Researcher: The target is the response regulator receiver domain protein CheY, from Pseudomonadota.

Target sequence: MHYDTDSLQNKPAHNEFSARLSPSHPDMLKIFLIEDSLLLQELLGSMLSELDGVEYVGCADGEAEALRRLAENPVDLVIIDVELKQGSGIGVLDALQTDSDRYGTPRKVVLTNYGHTTMRQRCERFGMDAFFDKSLHINQLLDYVAAAAHDKSAH

Starting minibinder: SDEGILPRIAEFYAQVEATKGRESPAQRRENETIMAVIAALLPRLRPKVRRSRARRHGHHHHAAQ

Here is the predicted structure of the unmutated complex.
Amino acid sequence: MHYDTDSLQNKPAHNEFSARLSPSHPDMLKIFLIEDSLLLQELLGSMLSELDGVEYVGCADGEAEALRRLAENPVDLVIIDVELKQGSGIGVLDALQTDSDRYGTPRKVVLTNYGHTTMRQRCERFGMDAFFDKSLHINQLLDYVAAAAHDKSAH
Amino acid sequence: SDEGILPRIAEFYAQVEATKGRESPAQRRENETIMAVIAALLPRLRPKVRRSRARRHGHHHHAAQ
């Protein structure tokens, strides 16, 4: 069925940034993080990278950089902080919902300090798939991601 | 790894202490959120130190090597 498989997958060593990898890891769940705290980027990036079946692609600290990166390297799941120093996570959700040709259709997971009913409802209207509170639900977020990675590898 | 993240956690707590009483409400909320995340993730961080210790059990049993 797929005779043009990864016999050509002698990926460049990681000395090159993000080798041109069209779907060389079809079983891996590719994840991108949007978070403007450097320490949280590193904490969450480390934890996500340790999950089986997850490829942690990277992170951005604002809306414009996130959308640029996501257009260049579409992913399976995006973790989105609503409050950003540059732009907002609502803007990211809007762009992802309205331009699937550019961004694909990643799962949109909100991770935020504020779980106000109004904010959650806004994120739902913009196509959010899951909503987690940073102070309360970090382990639930990791469980959600692990389950998503397991579902992708099990297909 | 733990080696990279532990010093940054320590630096974070040092910064929180150095600014105690002078932080804005927004900074205080952000600090509290980061502390909550660290606390939730701490059990997952500790096992990563074991790399250097896995190598040593051979020396203990076989002094001839």
């Amino acid at each position: 069925m797929h005779y043009d498989t990864d016999s050509l997958q002698n990926k460049p060593a990681h000395n090159e940034f993000s080798a041109r990898l069209s779907p060389s890891h079809p079983d891996m769940l590719k994840i991108f993080l949007i978070e403007d705290s450097l320490l949280l980027q590193e904490l969450l990036g480390s934890m996500l990278s340790e999950l089986d079946g997850v490829e942690y692609v990277g992170c951005a600290d604002g809306e414009a950089e996130a959308l640029r990166r996501l257009a260049e390297n579409p992913v399976d799941l995006v973790i989105i902080d609503v409050e950003l120093k540059q732009g907002s996570g609502i803007g990211v959700l809007d762009a992802l919902q309205t331009d699937s040709d550019r961004y694909g259709t990643p799962r949109k997971v909100v991770l935020t300090n504020y779980g106000h009913t109004t904010m959650r409802q806004r994120c739902e209207r913009f196509g959010m798939d899951a909503f987690f509170d940073k102070s309360l639900h970090i382990n639930q977020l990791l469980d959600y991601v692990a389950a998503a990675a397991h579902d992708k590898s099990a297909h | 790894s733990d080696e990279g993240i532990l010093p940054r956690i320590a630096e974070f707590y040092a910064q929180v202490e150095a600014t105690k009483g002078r932080e804005s409400p927004a900074q205080r909320r952000e600090n509290e959120t980061i502390m909550a995340v660290i606390a939730a993730l701490l059990p997952r961080l500790r096992p990563k130190v074991r790399r250097s210790r896995a190598r040593r059990h051979g020396h203990h049993h076989h002094a001839a090597q």

Modeller: Every structure and binding outcome here is a prediction from a modelled interface, not a measurement.

Researcher: Does mutating the binder with R8A, A40R and R44E favour binding or disfavour it?

Modeller: It strongly disfavours predicted binding. Ala8 loses the salt bridge to target Glu42, and Glu44 gives up the target's Met47, Asn139 and Leu142 while sitting near its like-charged Glu50. Arg40 reaches Met47 and Asn139 instead, apparently without compensating.

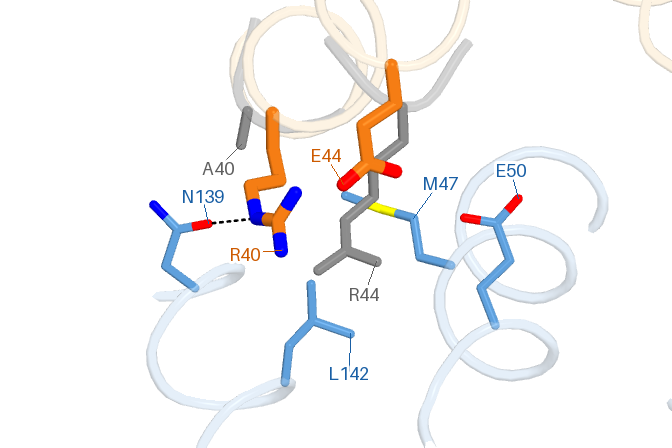
R44E and A40R near target Met47, Glu50, Asn139 and Leu142, with the old binder overlaid on the new pose, old side chains gray, new ones orange and target residues blue. The close-ups each come from a single predicted structure, whose polar contacts are dashed; a bond that most other predictions lack is treated as absent in the text.

Researcher: Does the R29V, V37F, R44Q mutant outperform the starting design?

Modeller: No, it is predicted to underperform badly. Val29 loses a hydrogen bond and packing with target Tyr114, and Gln44 makes no lasting contact. Phe37 gains the target's Leu43 and Leu44 but leaves its Lys134. Any of these could contribute.

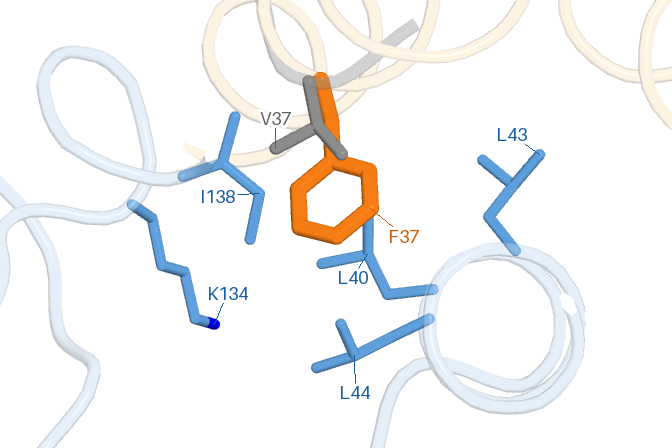
V37F among target Leu40, Leu43, Leu44, Lys134 and Ile138.

Researcher: With V37Y, A40L and K48P, does the binder become less sticky?

Modeller: Yes, much less, in the prediction. Tyr37 hydrogen-bonds to the backbone of target Lys134 and Leu40 meets target Ile138, but the binder shifts, and its Thr33, Ala36 and Leu41 lose their packing against target Asn113, Ser135 and Ile138, respectively. The larger side chains may displace the helix, and proline may distort it.

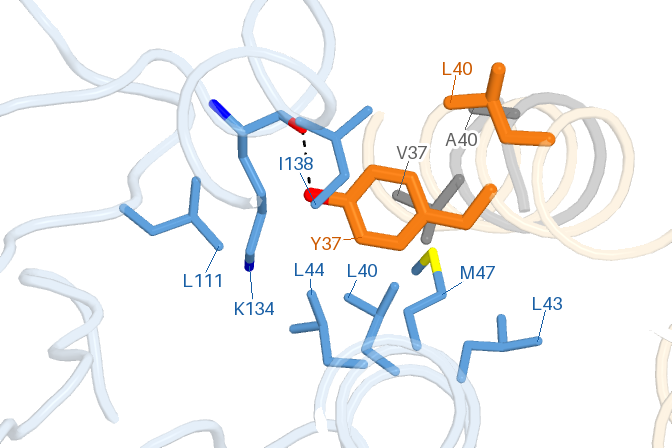
V37Y and A40L near target Leu40, Met47, Lys134 and Ile138, with the old binder overlaid on the new pose.

Researcher: Explain what E30R does to binding.

Modeller: It leaves predicted binding about unchanged. Glu30 only grazes target Ser37, whereas Arg30 forms a salt bridge with target Asp36. The cost of pulling those charges from water may offset their attraction.

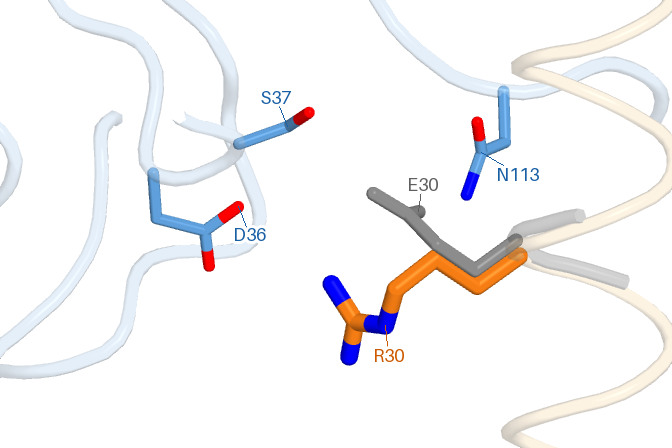
E30R beside target Asp36, Ser37 and Asn113.

Researcher: Is K48R worth pursuing?

Modeller: Not for binding, which is computed to stay about level. Neither lysine nor arginine holds on to the target here, so the starting design remains the best so far.

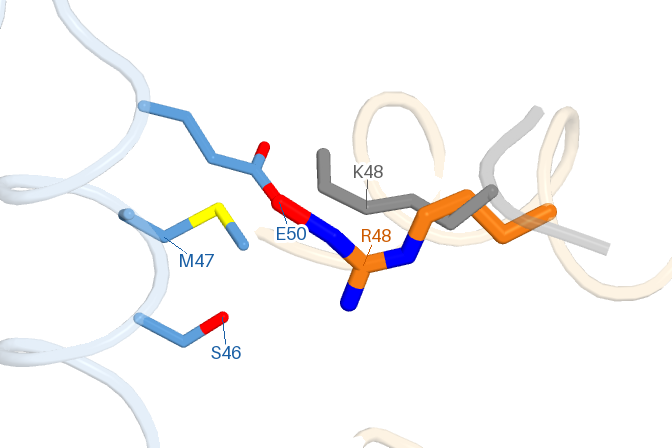
K48R with target Ser46, Met47 and Glu50.

Researcher: Do R8G, I38V and L45F favour binding or disfavour it?

Modeller: They disfavour it in the model. Phe45 keeps target Met47 and adds the target's Leu43 and Ser46, while position 38 stays marginal. Gly8, however, loses the salt bridge to target Glu42 and may loosen the binder's first helix.

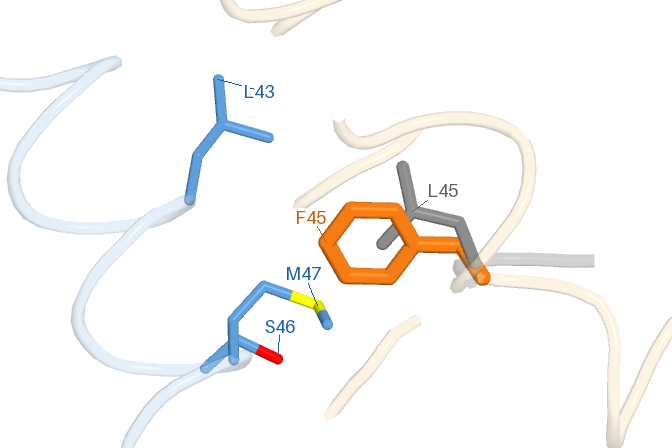
L45F beside target Leu43, Ser46 and Met47.

Researcher: Is it fair to say that the R8V, R29Y, R44E mutant beats the best design so far?

Modeller: No, its predicted binding is far weaker. Val8 trades target Glu42 for Leu39, Tyr29 trades target Tyr114 for Asn113, and Glu44 keeps none of arginine's contacts. The binder also shifts, parting its Ile5 from target Glu42 and its Leu45 from target Met47.

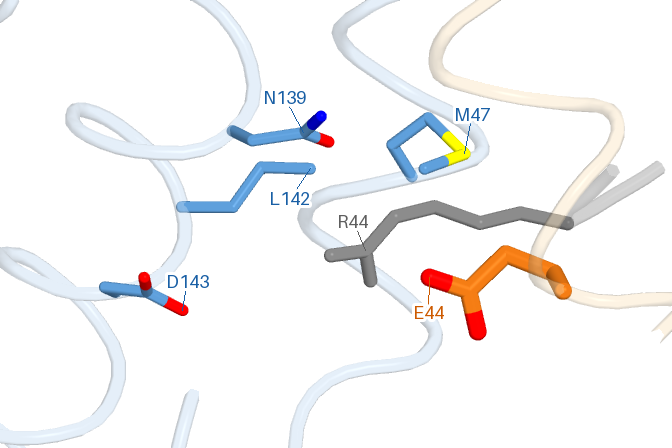
R44E with target Met47, Asn139, Leu142 and Asp143.

Researcher: Do R8E, R29Q and L41E make the binder less sticky?

Modeller: Yes, it is expected to be far less sticky. Glu8 now faces target Glu42 with a like charge, and Gln29 loses target Tyr114. Glu41 hydrogen-bonds to target Ser46, but leaves the target's Ile138 and sets a charge against its oily Leu43 and Met47, which is probably costly.

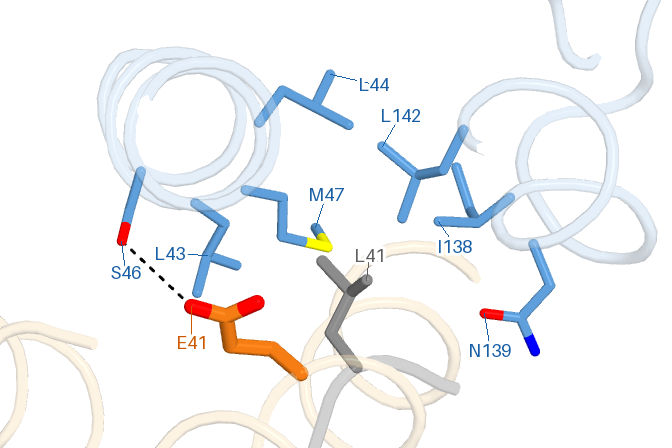
L41E among target Leu43, Ser46, Met47 and Ile138.

Researcher: What does P47A do to binding?

Modeller: It enhances predicted binding. Neither proline nor alanine has a stable target contact, but the binder's Lys48 and Arg51 both gain salt bridges to target Glu50, although its Leu41 loses target Leu43. Proline interrupts a helix's backbone hydrogen bonds, so removing it plausibly lets the second helix aim those charges better. P47A is carried forward.

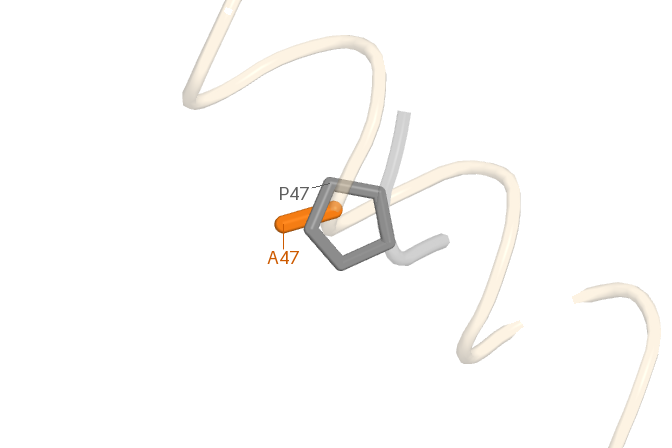
P47A, with no target residue near enough to be drawn.

Researcher: On that background, are L45A, K48E and R51F worth pursuing?

Modeller: No, the mutant is predicted to bind far worse. Both salt bridges to target Glu50 disappear, and Glu48 puts a like charge beside it. Where Leu45 rests against target Leu43 and Met47, the short Ala45 only brushes the methionine.

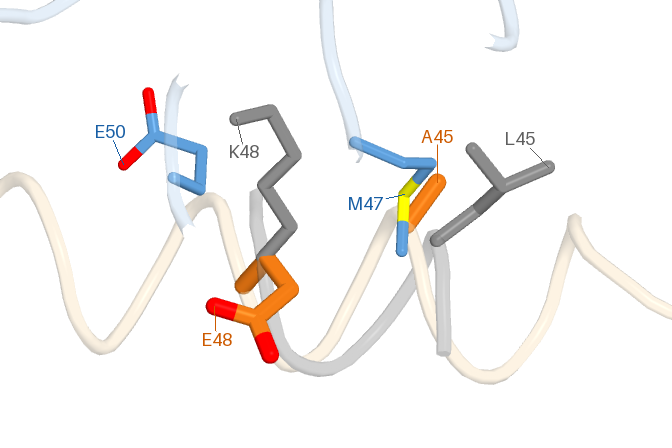
K48E and L45A near target Met47 and Glu50, with the old binder overlaid on the new pose.

Researcher: With Ala47 in place, does E30R favour binding or disfavour it?

Modeller: Neither, it seems from the prediction. Glu30 lies near the target's acidic Glu35 and Asp36, and Arg30 turns that mismatch into a salt bridge with Asp36. Binder Thr33 loses its packing against target Asn113, perhaps cancelling the gain. The mutation is not kept here.

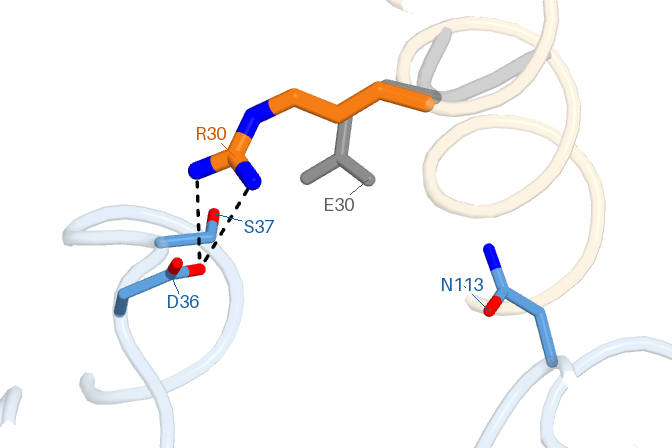
E30R in the Ala47 binder, beside target Asp36, Ser37 and Asn113.

Researcher: Does the I5Y, R8N, V37Y mutant outperform the best design so far?

Modeller: No, its modelled binding falls far short. Tyr5 exchanges target Glu42 for Ser46, Asn8 reduces the salt bridge with Glu42 to a hydrogen bond, and Tyr37 loses target Lys134. Binder Leu45 also leaves target Leu43. The weaker polar pairing and the bulky rings are both possible causes.

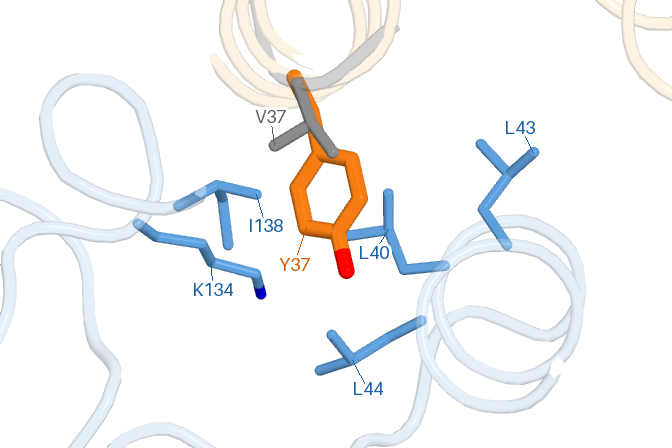
V37Y among target Leu40, Leu43, Lys134 and Ile138.

Researcher: With T33Y, does the binder become less sticky?

Modeller: Yes, less sticky by prediction. Tyr33 keeps threonine's packing against target Asn113 and Lys134 and adds a hydrogen bond to the lysine. Yet binder Val37 loses target Ile138, and binder Asp2 comes near the like-charged target Glu50. Accommodating the ring seems to disturb the fit elsewhere.

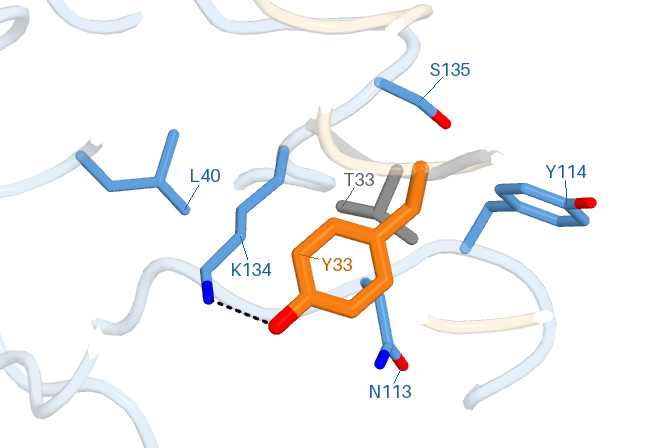
T33Y beside target Asn113, Tyr114, Lys134 and Ser135.

Researcher: Explain what T33E, V37L and R44Q do to binding.

Modeller: They greatly impair computed binding. Glu33 gains a salt bridge with target Lys134 but lies near the target's acidic Glu35 and Asp81. Leu37 swaps target Lys134 for Leu44. Gln44 keeps the hydrogen bond to target Asn139, but loses the packing against target Met47 and Leu142, and the salt bridge that Arg44 makes with target Asp143 on this background.

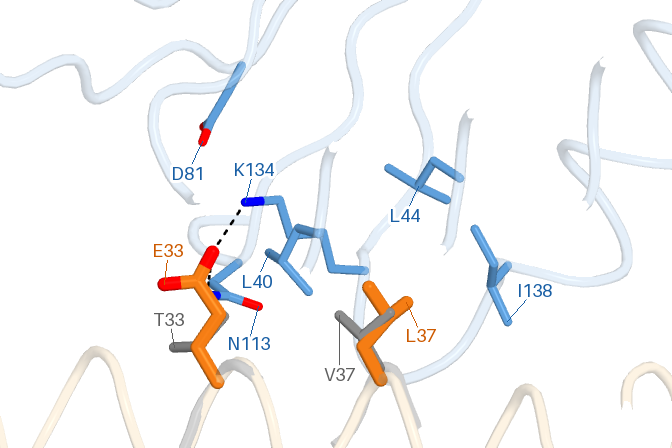
T33E and V37L near target Leu44, Asp81, Asn113 and Lys134, with the old binder overlaid on the new pose.

Researcher: Is the I9F, T33D, K48H mutant worth pursuing?

Modeller: No, it is expected to bind far worse. Phe9 settles against target Leu43, and Asp33 hydrogen-bonds to target Asn113 while losing target Lys134. The salt bridges from binder positions 48 and 51 to target Glu50 vanish, as does the hydrogen bond from binder Arg44 to target Asn139. These losses probably outweigh the gains.

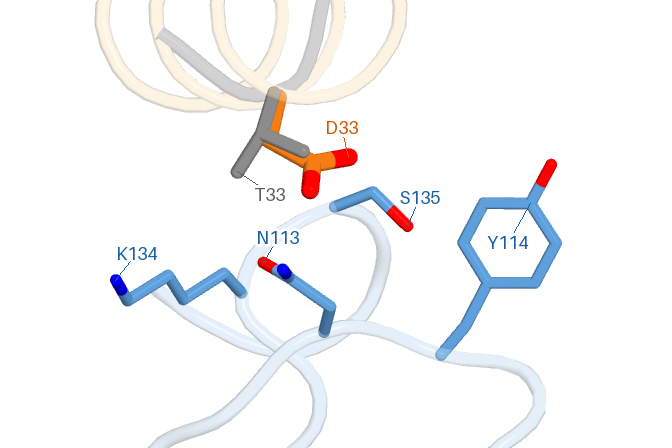
T33D beside target Asn113, Tyr114, Lys134 and Ser135.

Researcher: Do P7V, Q15F and E30R favour binding or disfavour it?

Modeller: They favour predicted binding, and all are kept. Arg30 again pairs with target Asp36, though near the positive target Lys85. Positions 7 and 15 have no lasting target contact before or after. Elsewhere, the binder's Asp2, Ile9 and Leu41 gain contacts with target Ser46, Leu39 and Leu43, respectively, while its Lys48 loses the salt bridge to target Glu50 and its Ala40 a backbone hydrogen bond to target Asn139. Removing Pro7 may steady the first helix, but E30R alone is neutral and the others are not isolated, so no single mutation earns the credit.

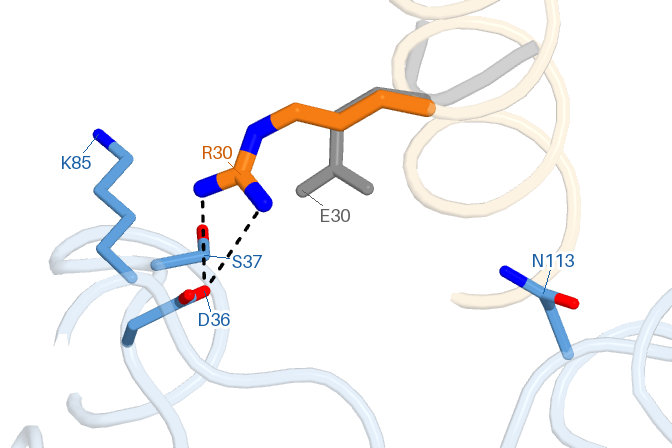
E30R with target Asp36, Ser37, Lys85 and Asn113.

Researcher: Which design is best overall?

Modeller: The one carrying P7V, Q15F, E30R and P47A. It has a confidently modelled interface and is predicted to bind far better than the start.

Final sequence: SDEGILVRIAEFYAFVEATKGRESPAQRRRNETIMAVIAALLPRLRAKVRRSRARRHGHHHHAAQ

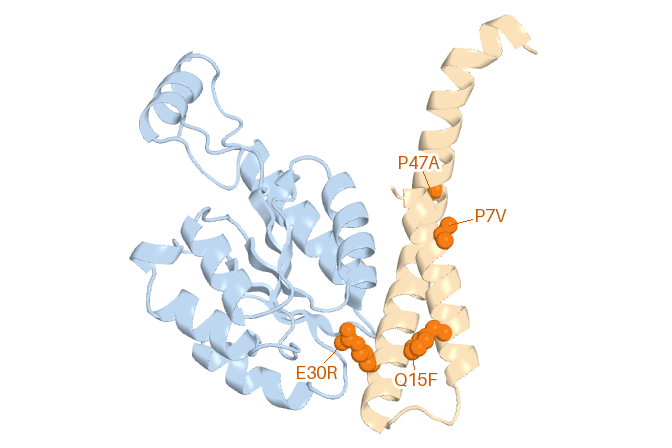
The final complex, with the target pale blue, the binder pale orange and the side chains changed by P7V, Q15F, E30R and P47A as orange spheres.

Researcher: What does this target want from a binder?

Modeller: The predictions favour a hydrophobic face over the target's Leu39, Leu40, Leu43, Met47 and Ile138. The binder supplies Ile5, Ile9 and Phe12 from its first helix and the aliphatic Ile34, Val37, Leu41 and Leu45 from its second. Alongside, its small Thr33 and Ala36 fit against the target's loop residues Asn113, Lys134 and Ser135.

Around that core they favour long, positive side chains: binder Arg8 at target Glu42, and binder Lys48 and Arg51 at target Glu50. Binder Arg44 both packs against target Met47 and Leu142 and hydrogen-bonds to target Asn139. Replacing helical prolines also looks useful, even where they do not touch the target.

They argue against acidic residues near the target's acids or hydrophobic patch, against tyrosine at binder position 33, and against enlarging Val37 or giving up Arg8 or Arg44, although all but the tyrosine result come from combined mutations. An extra hydrogen bond or salt bridge does not by itself ensure better predicted binding.